The surface covered on this helicase was a run of helices and connecting loops, where tryptophans and aliphatic side chains lay among arginines and a few other polar residues. Its partner was a 66-residue minibinder made of two helices joined by a loop. Every structure and every verdict on binding here came from prediction, and none from experiment.

Helicase target: MWMKNNRAAARREGPGALPQERREALEEIDPSWCPAWDIGWQRAFRLTRAHLDAGGAVPLGPGSVVVQGEDLGLWVRGQRLGWERLAWAQRWLLEHGLGLSPAAEAERPPPRRSHAAAWAEHLEAARRFHAREGHLRVPRTHVEPVGGRELRLGAWIANQRSRAAGLAPERVAALTELGMRWSAPASASA

Starting binder: MSDEEIAEILRYRLAQAFEVFSDAALRFFSGELPDEELWEELKEALREYKRRKDEYEEFMRRRAAR

Structure prediction before any mutation:
């Protein structure tokens, strides 16, 4: 029941889903109205502002403050890292409404404990497999020991392949150098 | 009032109008209530946001032309 209300909100396809007549009415008022708003951004901003107004600490990292299903720490971090892509009004609101500033170059640490460290460990596992086997065709169930941990390398490789479009270029390059095949169907016929 | 003080007032008004417009858009696109009332609120909030945006841009344009 309440899940249906959340699914109705998932119909939030934004301005592109409006009937043409309504789209034209908004564009008549402001031709650039769409770029000036993002429903998800607006919700996260309001939740963060309410949290701070209630005396809460600035949400500095992923998972540090979660309100109504929104990870405000992840959101704030994303805003600071993506500052250049924000509309000027969004930057103003973050700066004067929330006290935020763009991330400095030195403040771009990778996710040390959860994401970056895990990725580095799996890359090391991939390197060890490659050094031993001469390729990176890792069985899906394969487990590789690295630094006292047993890593599910086969599953990890499959996940990287399935999410290739979302990987950072340097991560794609590192795996490619180890013999990673990204598109099995395209290369299967040759 | 200094140009900086005027600019801050205009930015504050624009940010408030953006927040109101953002809230109206969230309510309209969530689809929880009769569409027509939220539609009229969304249009009015957009008009106010555009007014404040135009005021700010005009001020900045005139200042830059010095």
């Amino acid at each position: 029941m309440w899940m249906k209300n959340n699914r109705a909100a998932a119909r939030r396809e934004g301005p592109g889903a409006l009937p043409q007549e309504r789209r034209e009415a908004l564009e008549e008022i402001d031709p650039s109205w769409c770029p000036a708003w993002d429903i998800g951004w607006q919700r996260a901003f309001r939740l963060t502002r309410a949290h701070l107004d209630a005396g809460g600490a600035v949400p500095l990292g992923p998972g540090s403050v979660v309100v109504q299903g929104e990870d405000l720490g992840l959101w704030v971090r994303g805003q600071r890292l993506g500052w250049e892509r924000l509309a000027w009004a969004q930057r103003w609101l973050l700066e004067h409404g929330l006290g935020l500033s763009p991330a400095a170059e030195a403040e771009r640490p990778p996710p040390r404990r959860s994401h970056a460290a895990a990725w580095a460990e799996h890359l090391e596992a991939a390197r060890r497999f490659h050094a031993r086997e001469g390729h990176l065709r890792v069985p899906r169930t394969h487990v590789e020991p690295v630094g006292g941990r047993e890593l599910r390398l086969g599953a990890w490789i499959a996940n990287q392949r399935s999410r290739a479009a979302g990987l950072a270029p340097e991560r794609v390059a590192a795996l490619t150098e180890l013999g990673m095949r990204w598109s099995a169907p395209a290369s299967a016929s040759a | 009032m200094s140009d900086e003080e005027i600019a801050e007032i205009l930015r504050y008004r624009l940010a408030q109008a953006f927040e109101v417009f953002s809230d109206a858009a969230l309510r309209f696109f969530s689809g929880e209530l009769p569409d027509e009332e939220l539609w009229e609120e969304l249009k009015e909030a957009l008009r106010e946001y555009k007014r404040r945006k135009d005021e700010y841009e005009e001020f900045m344009r005139r200042r830059a032309a010095r």

Each mutant was built from the best design so far, called the baseline, and compared with it. Swaps were carried forward only when their mutant became the baseline.

The first mutant put histidine in place of Ala25, on the binder's first helix, and was a better predicted binder. The starting design could not be placed reliably on the helicase, whereas the mutant rested His25 against the target's Ile39 and hydrogen-bonded it to Gln42. A ring offering both a flat face and polar nitrogens plausibly suited this mixed patch better than a methyl group. This mutant became the baseline.

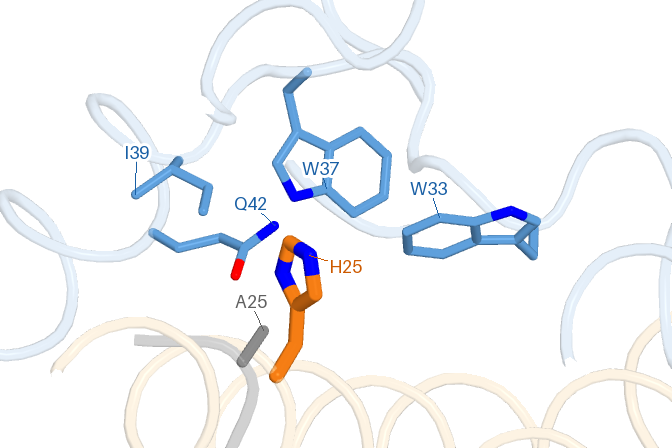
Histidine (new side chain, orange) in place of Ala25 (old, gray), with the target's Trp33, Trp37, Ile39 and Gln42 in blue. Dashes in these pictures mark polar contacts in a single prediction; a bond that most other predictions lack is treated as absent in the text.

Tyrosine in place of Phe21, alanine in place of Trp39 and arginine in place of Leu46 together scored far below the baseline. Phe21 had touched the target's Pro35, Trp39 its Arg22, Ala25 and Leu26, and Leu46 its Leu26, Ile29, Asp30 and Trp33. No dependable binding mode remained. Removing a large ring or pushing a charge into a mostly nonpolar patch could each have been costly, but the effects were not separated.

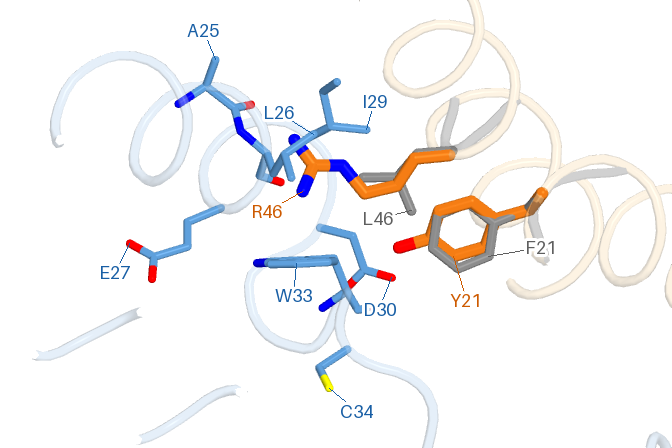
Arginine in place of Leu46 and tyrosine in place of Phe21, overlaid on the earlier pose, with target Leu26, Ile29, Asp30 and Trp33.

With leucine in place of Glu8, histidine in place of Phe28 and valine in place of Leu46, the predicted effect was neutral. The binder shifted: Leu8 found no lasting partner, position 28 moved from the target's Arg22 to Leu18, and Val46 reached only its Leu26 and Ile29. New packing by the binder's Phe21 and Leu42 may have offset contacts lost by Ser22 and His25. The baseline stood.

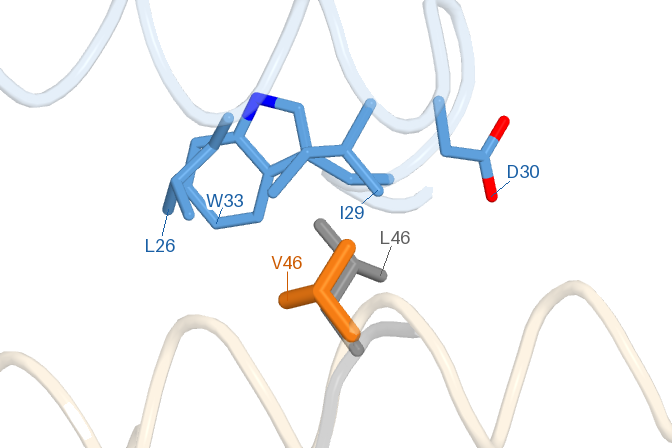
Valine in place of Leu46, with the old binder overlaid on the new pose, beside target Leu26, Ile29, Asp30 and Trp33.

Threonine in place of Leu14, methionine in place of Glu19 and glutamate in place of Pro34 were jointly expected to help. Position 14 moved from the target's Trp88 to Trp92, while loop position 34 had no stable contact before or after. Glu19 had formed a salt bridge with the target's Arg49 and touched Leu93; Met19 instead lay against its Phe45, Arg46 and Arg49. Methionine can pack along arginine's hydrocarbon stem, which may have repaid the lost charge pair. All three swaps were kept, with the credit undivided.

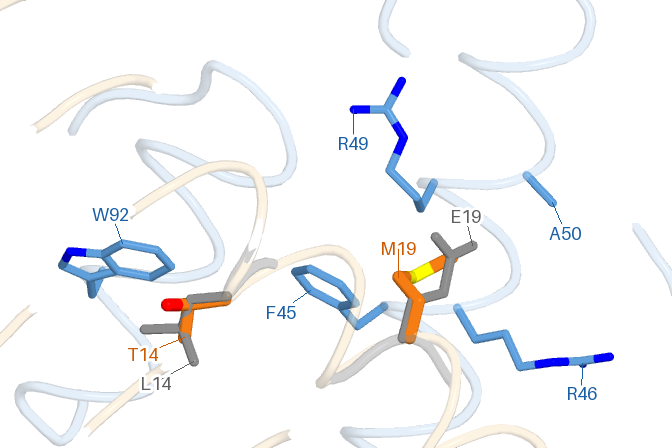
Methionine in place of Glu19 and threonine in place of Leu14, with the old binder overlaid on the new pose, near target Phe45, Arg46, Arg49 and Trp92.

A mutant with alanine in place of Asp23, tyrosine in place of Leu46 and lysine in place of Arg47 was a much poorer predicted binder. It had no trustworthy placement. In the baseline, Asp23 paired with the target's Arg46, and Arg47 leaned on its Ile29. Losing that salt bridge or crowding the Leu46 site with a bulky ring were both possible causes.

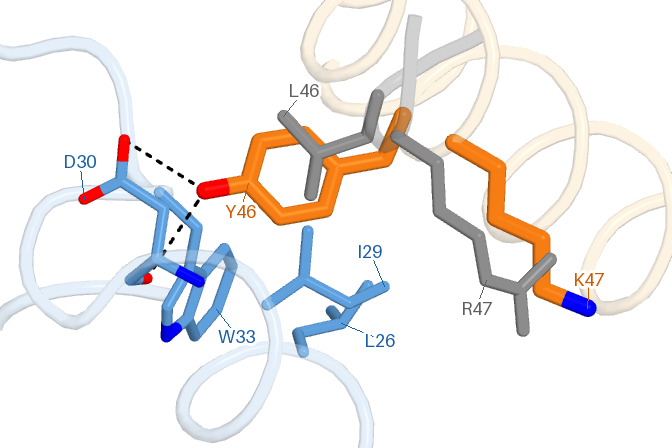
Tyrosine in place of Leu46 and lysine in place of Arg47, with target Leu26, Ile29, Asp30 and Trp33.

Glutamate in place of the binder's Leu26 was predicted to stabilize the complex. The leucine had only grazed the target's Ile39, Arg43 and Arg46. Glutamate packed against the isoleucine and formed salt bridges with both arginines, suggesting that this basic patch favored an acid. The binder's Asp23 gave up its own bridge, but Ser22 gained hydrogen bonds to the target's Arg46, and the binder's Phe29 reached Ile39. Glu26 joined the baseline.

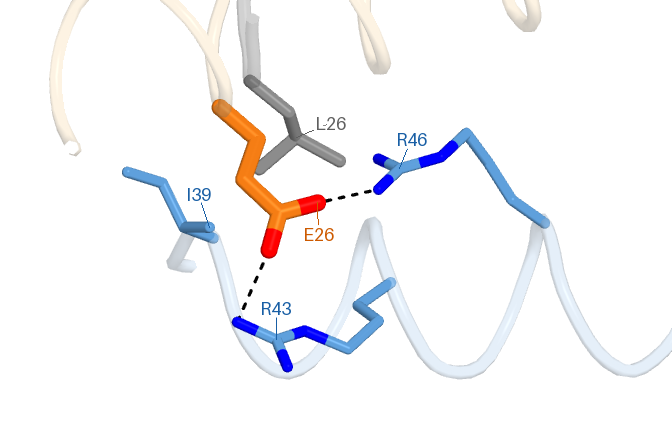
Glutamate in place of binder Leu26, with target Ile39, Arg43 and Arg46.

Methionine in place of Lys43, on the binder's second helix, was expected to hurt. Lysine had touched the target's Ile29, and methionine added its Ala25 and Leu26. On the first helix, however, Phe18 lost the target's Gln42 and Phe29 lost its Ile39, so the local gain may have come at the expense of the wider fit.

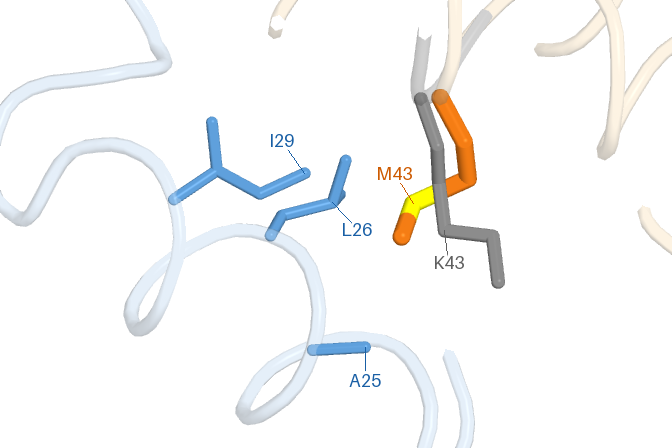
Methionine in place of Lys43, with target Ala25, Leu26 and Ile29.

Valine in place of Ala15 scored above the baseline. Alanine had scarcely reached the target's Arg49 and Gly97, whereas valine settled against its Phe45, Trp92 and Gly97. A modestly larger nonpolar group probably filled space beside the aromatic rings, outweighing a lost hydrogen bond from the binder's Ser22 to the target's Gln42. The swap was carried forward.

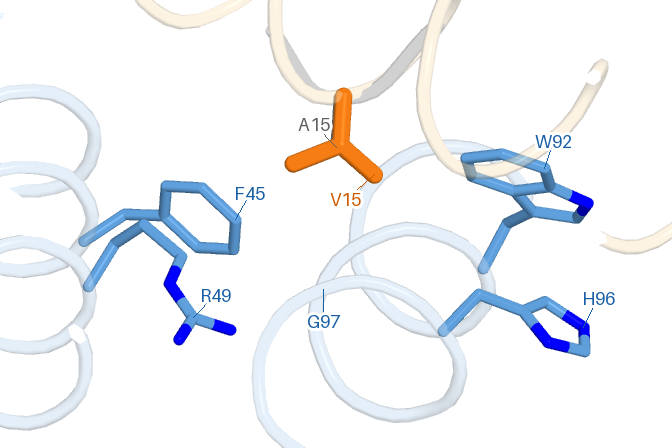
Valine in place of Ala15, with target Phe45, Arg49, Trp92, His96 and Gly97.

For histidine in place of Arg11, the predicted effect was strongly negative. Arginine had lain against the target's Trp92 and His96, and the mutant could no longer be positioned with confidence. Those contacts did not explain so large a drop.

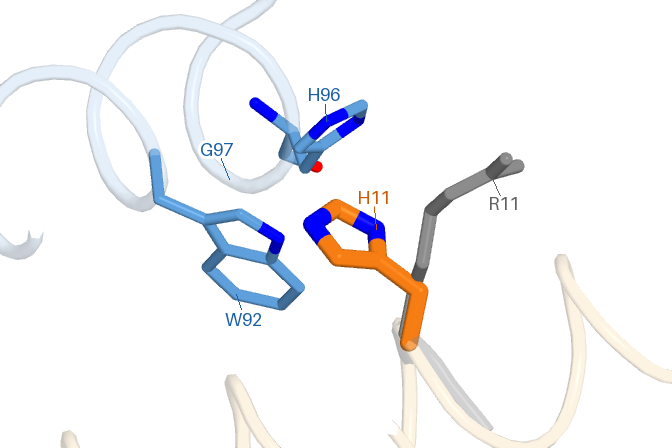
Histidine in place of Arg11, overlaid on the earlier pose, with target Trp92, His96 and Gly97.

Tyrosine in place of Arg11, phenylalanine in place of Leu46 and threonine in place of Lys50 were predicted to destabilize the complex severely. Both rings kept their predecessors' partners, while position 50 moved from the target's Asp30 to Ile29, which the binder's Lys43 no longer touched. Awkward bulk or the loss of a positive charge near Asp30 might have been responsible. Keeping similar neighbors evidently did not guarantee a similar outcome.

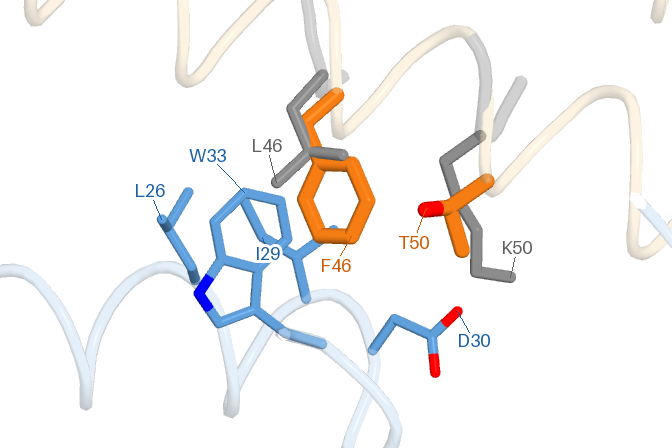
Phenylalanine in place of Leu46 and threonine in place of Lys50, with target Leu26, Ile29, Asp30 and Trp33.

Valine in place of Phe21 gave a poorer predicted binder. The ring had only brushed the target's Trp33 and Gln42, and valine did pack against Trp33. Despite some gains elsewhere, the binder's Arg11 and Val15 both left the target's Trp92, and the binder's Leu33 lost a backbone hydrogen bond to the target's Arg22. Phe21 may have mattered indirectly, by setting how the helices sat.

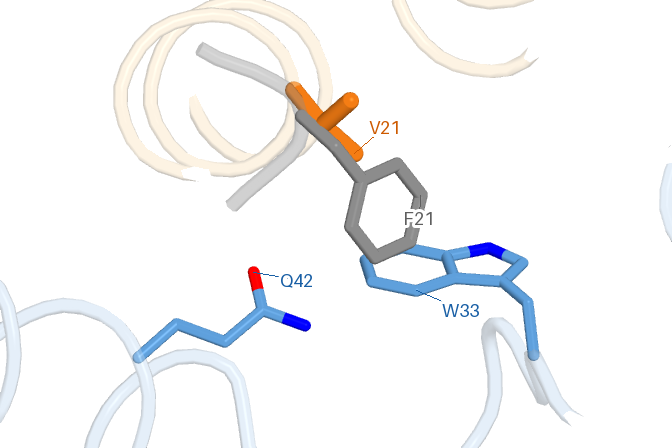
Valine in place of Phe21, with target Trp33 and Gln42.

Tyrosine in place of Ser22 scored far below the baseline. Both side chains lay against the target's Gln42 and Arg46, but serine's side-chain and backbone hydrogen bonds to Arg46 disappeared. The binder's Arg11, Phe18 and Met19 each lost a contact too, as though the large ring had pried the first helix away.

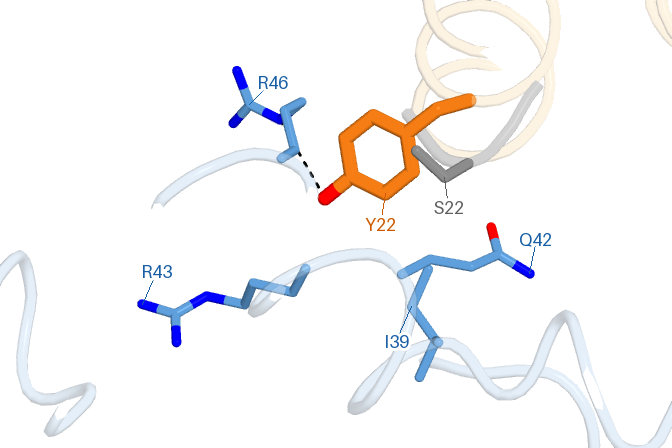
Tyrosine in place of Ser22, with target Ile39, Gln42, Arg43 and Arg46.

Glutamate in place of Arg11 was expected neither to help nor to hurt. It kept the packing against the target's Trp92 and His96 and added a hydrogen bond to the latter. Since charge reversal was tolerated, losing the positive charge was unlikely to explain the earlier histidine result. The baseline kept its arginine.

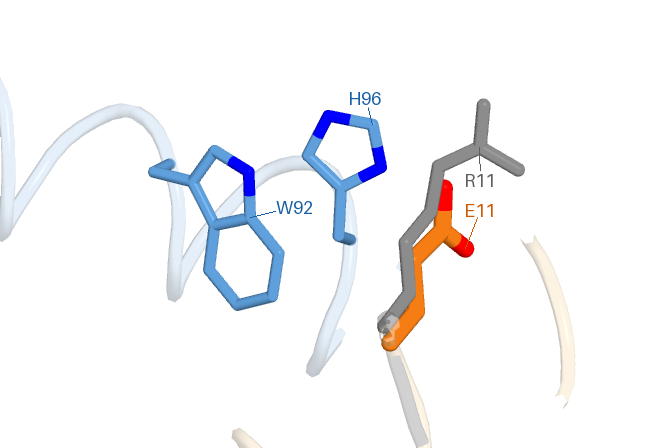
Glutamate in place of Arg11, with target Trp92 and His96.

Proline in place of Arg47 scored about level with the baseline and was not adopted. It still touched the target's Ile29, which the binder's Lys43 let go, while the binder's Phe29 and Leu33 gained contacts with the target's Glu13, Gly14 and Ala17. Proline usually strains a helix, so this tolerance deserved caution, but arginine appeared dispensable here.

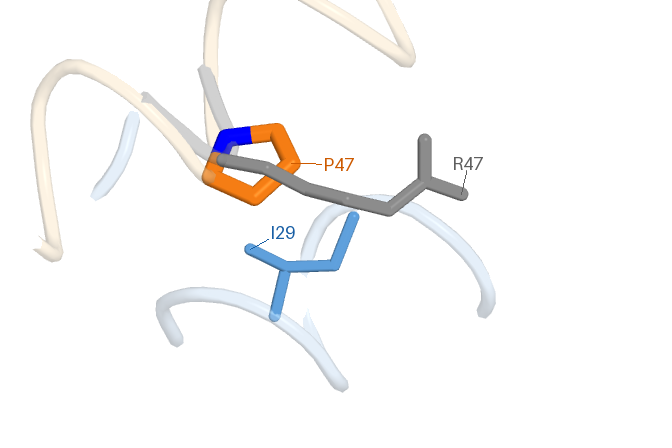
Proline in place of Arg47, with target Ile29.

Histidine in place of Arg11, tryptophan in place of Glu26 and tyrosine in place of Trp39 had a strongly negative predicted effect. No reliable complex emerged. The histidine alone had already done comparable harm, so the other swaps could not be judged, although one removed the acid that paired with the target's Arg43 and Arg46 and the other shrank the ring against its Arg22 and Leu26.

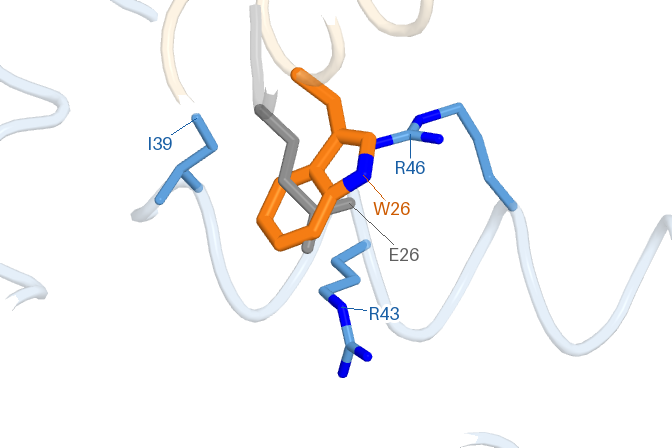
Tryptophan in place of Glu26, with target Ile39, Arg43 and Arg46.

Alanine in place of Arg11, valine in place of Arg47 and phenylalanine in place of Glu57 made a better predicted binder. Ala11 still met the target's Trp92 and His96, and Val47 its Ile29, so short nonpolar groups sufficed for those contacts. Where Glu57 had skimmed the target's Trp88, Phe57 lay against both Trp88 and Trp92. The binder's Val15 also reached His96. All three swaps entered the baseline.

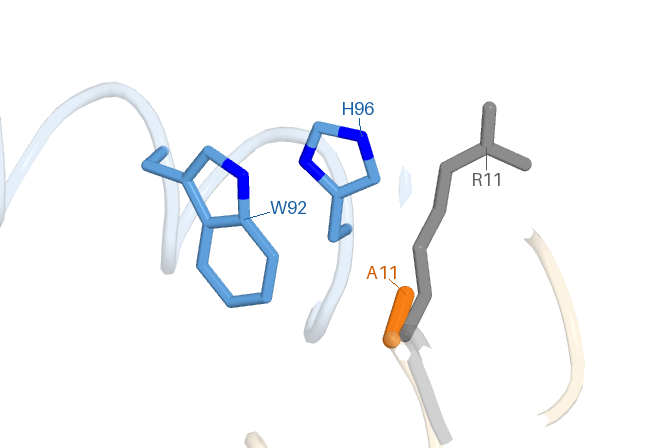
Alanine in place of Arg11, with target Trp92 and His96.

Alanine in place of the new Phe57 left predicted binding about unchanged. Contact with the target's Trp88 and Trp92 vanished at this position, so the attractive-looking aromatic packing apparently contributed little. The preceding gain more likely came from Ala11, Val47, the removal of Glu57, or some combination. Phe57 stayed.

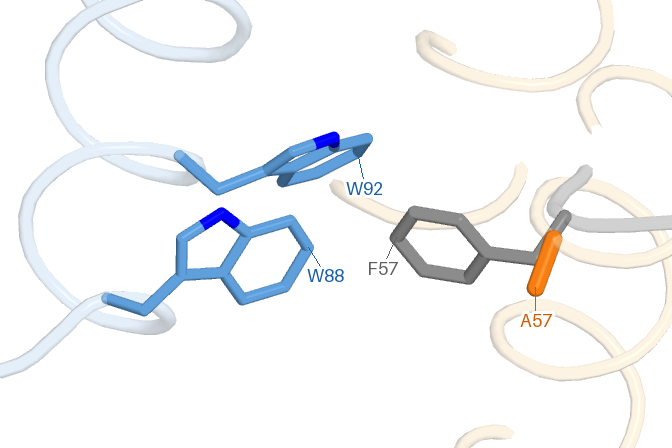
Alanine in place of Phe57, with target Trp88 and Trp92.

Tyrosine in place of Phe28 had a neutral predicted effect. The ring remained against the target's Leu18 and added a hydrogen bond to its Arg22, while the binder's Trp39 picked up the target's Ala25. A new hydrogen bond often just replaces one made with water, which may be why nothing was gained. The swap was not kept.

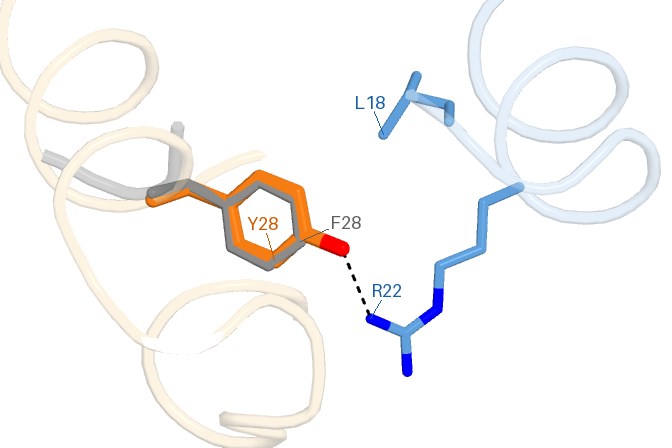
Tyrosine in place of Phe28, with target Leu18 and Arg22.

The best design overall was the baseline established by the Ala11, Val47 and Phe57 mutant, which also carried Thr14, Val15, Met19, His25, Glu26 and Glu34. It was a far better predicted binder than the start, with a confidently modelled interface.

Final binder: MSDEEIAEILAYRTVQAFMVFSDAHERFFSGELEDEELWEELKEALVEYKRRKDEYFEFMRRRAAR

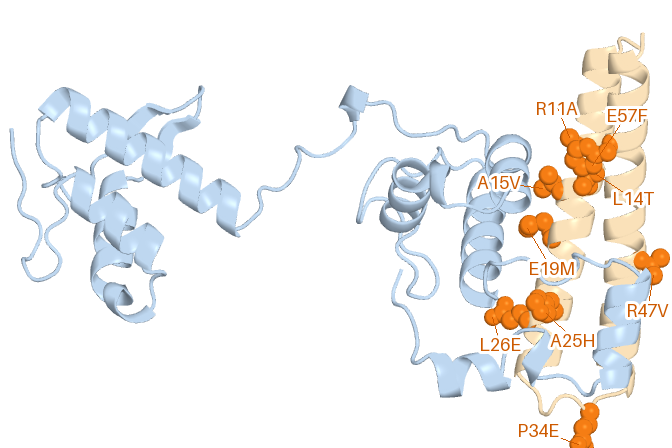
The whole final complex, with the target pale blue, the binder pale orange and side chains that differ from the start as orange spheres.

Taken together, the predictions favored a first helix that followed the target's changing chemistry. Compact side chains at binder positions 11, 14 and 15 faced the target's Trp92, with valine at 15 supported by a swap of its own, and Phe18 and Met19 covered the target's Phe45. Farther along, the favored residues were a small hydrogen-bonding serine at 22, histidine at 25 for the target's Ile39 and Gln42, and an acid at 26 for its Arg43 and Arg46. The binder's Phe28 and Phe29 supplied rings against the target's Leu18. On the second helix, Trp39, Leu46 and Val47 gave nonpolar cover to the target's Leu26 and Ile29, flanked by salt bridges from binder Glu36 to target Arg22 and from binder Lys53 to target Asp30, neither of which was varied.

The predictions disfavored histidine at binder position 11, valine at 21, tyrosine at 22 and methionine at 43. Arginine or an aromatic ring at 46 also looked risky, though each appeared only alongside other swaps. Extra contacts at 28 and 57 brought little. What the models rewarded was a side chain matched in size and charge to its own patch, with both helices left seated on the target.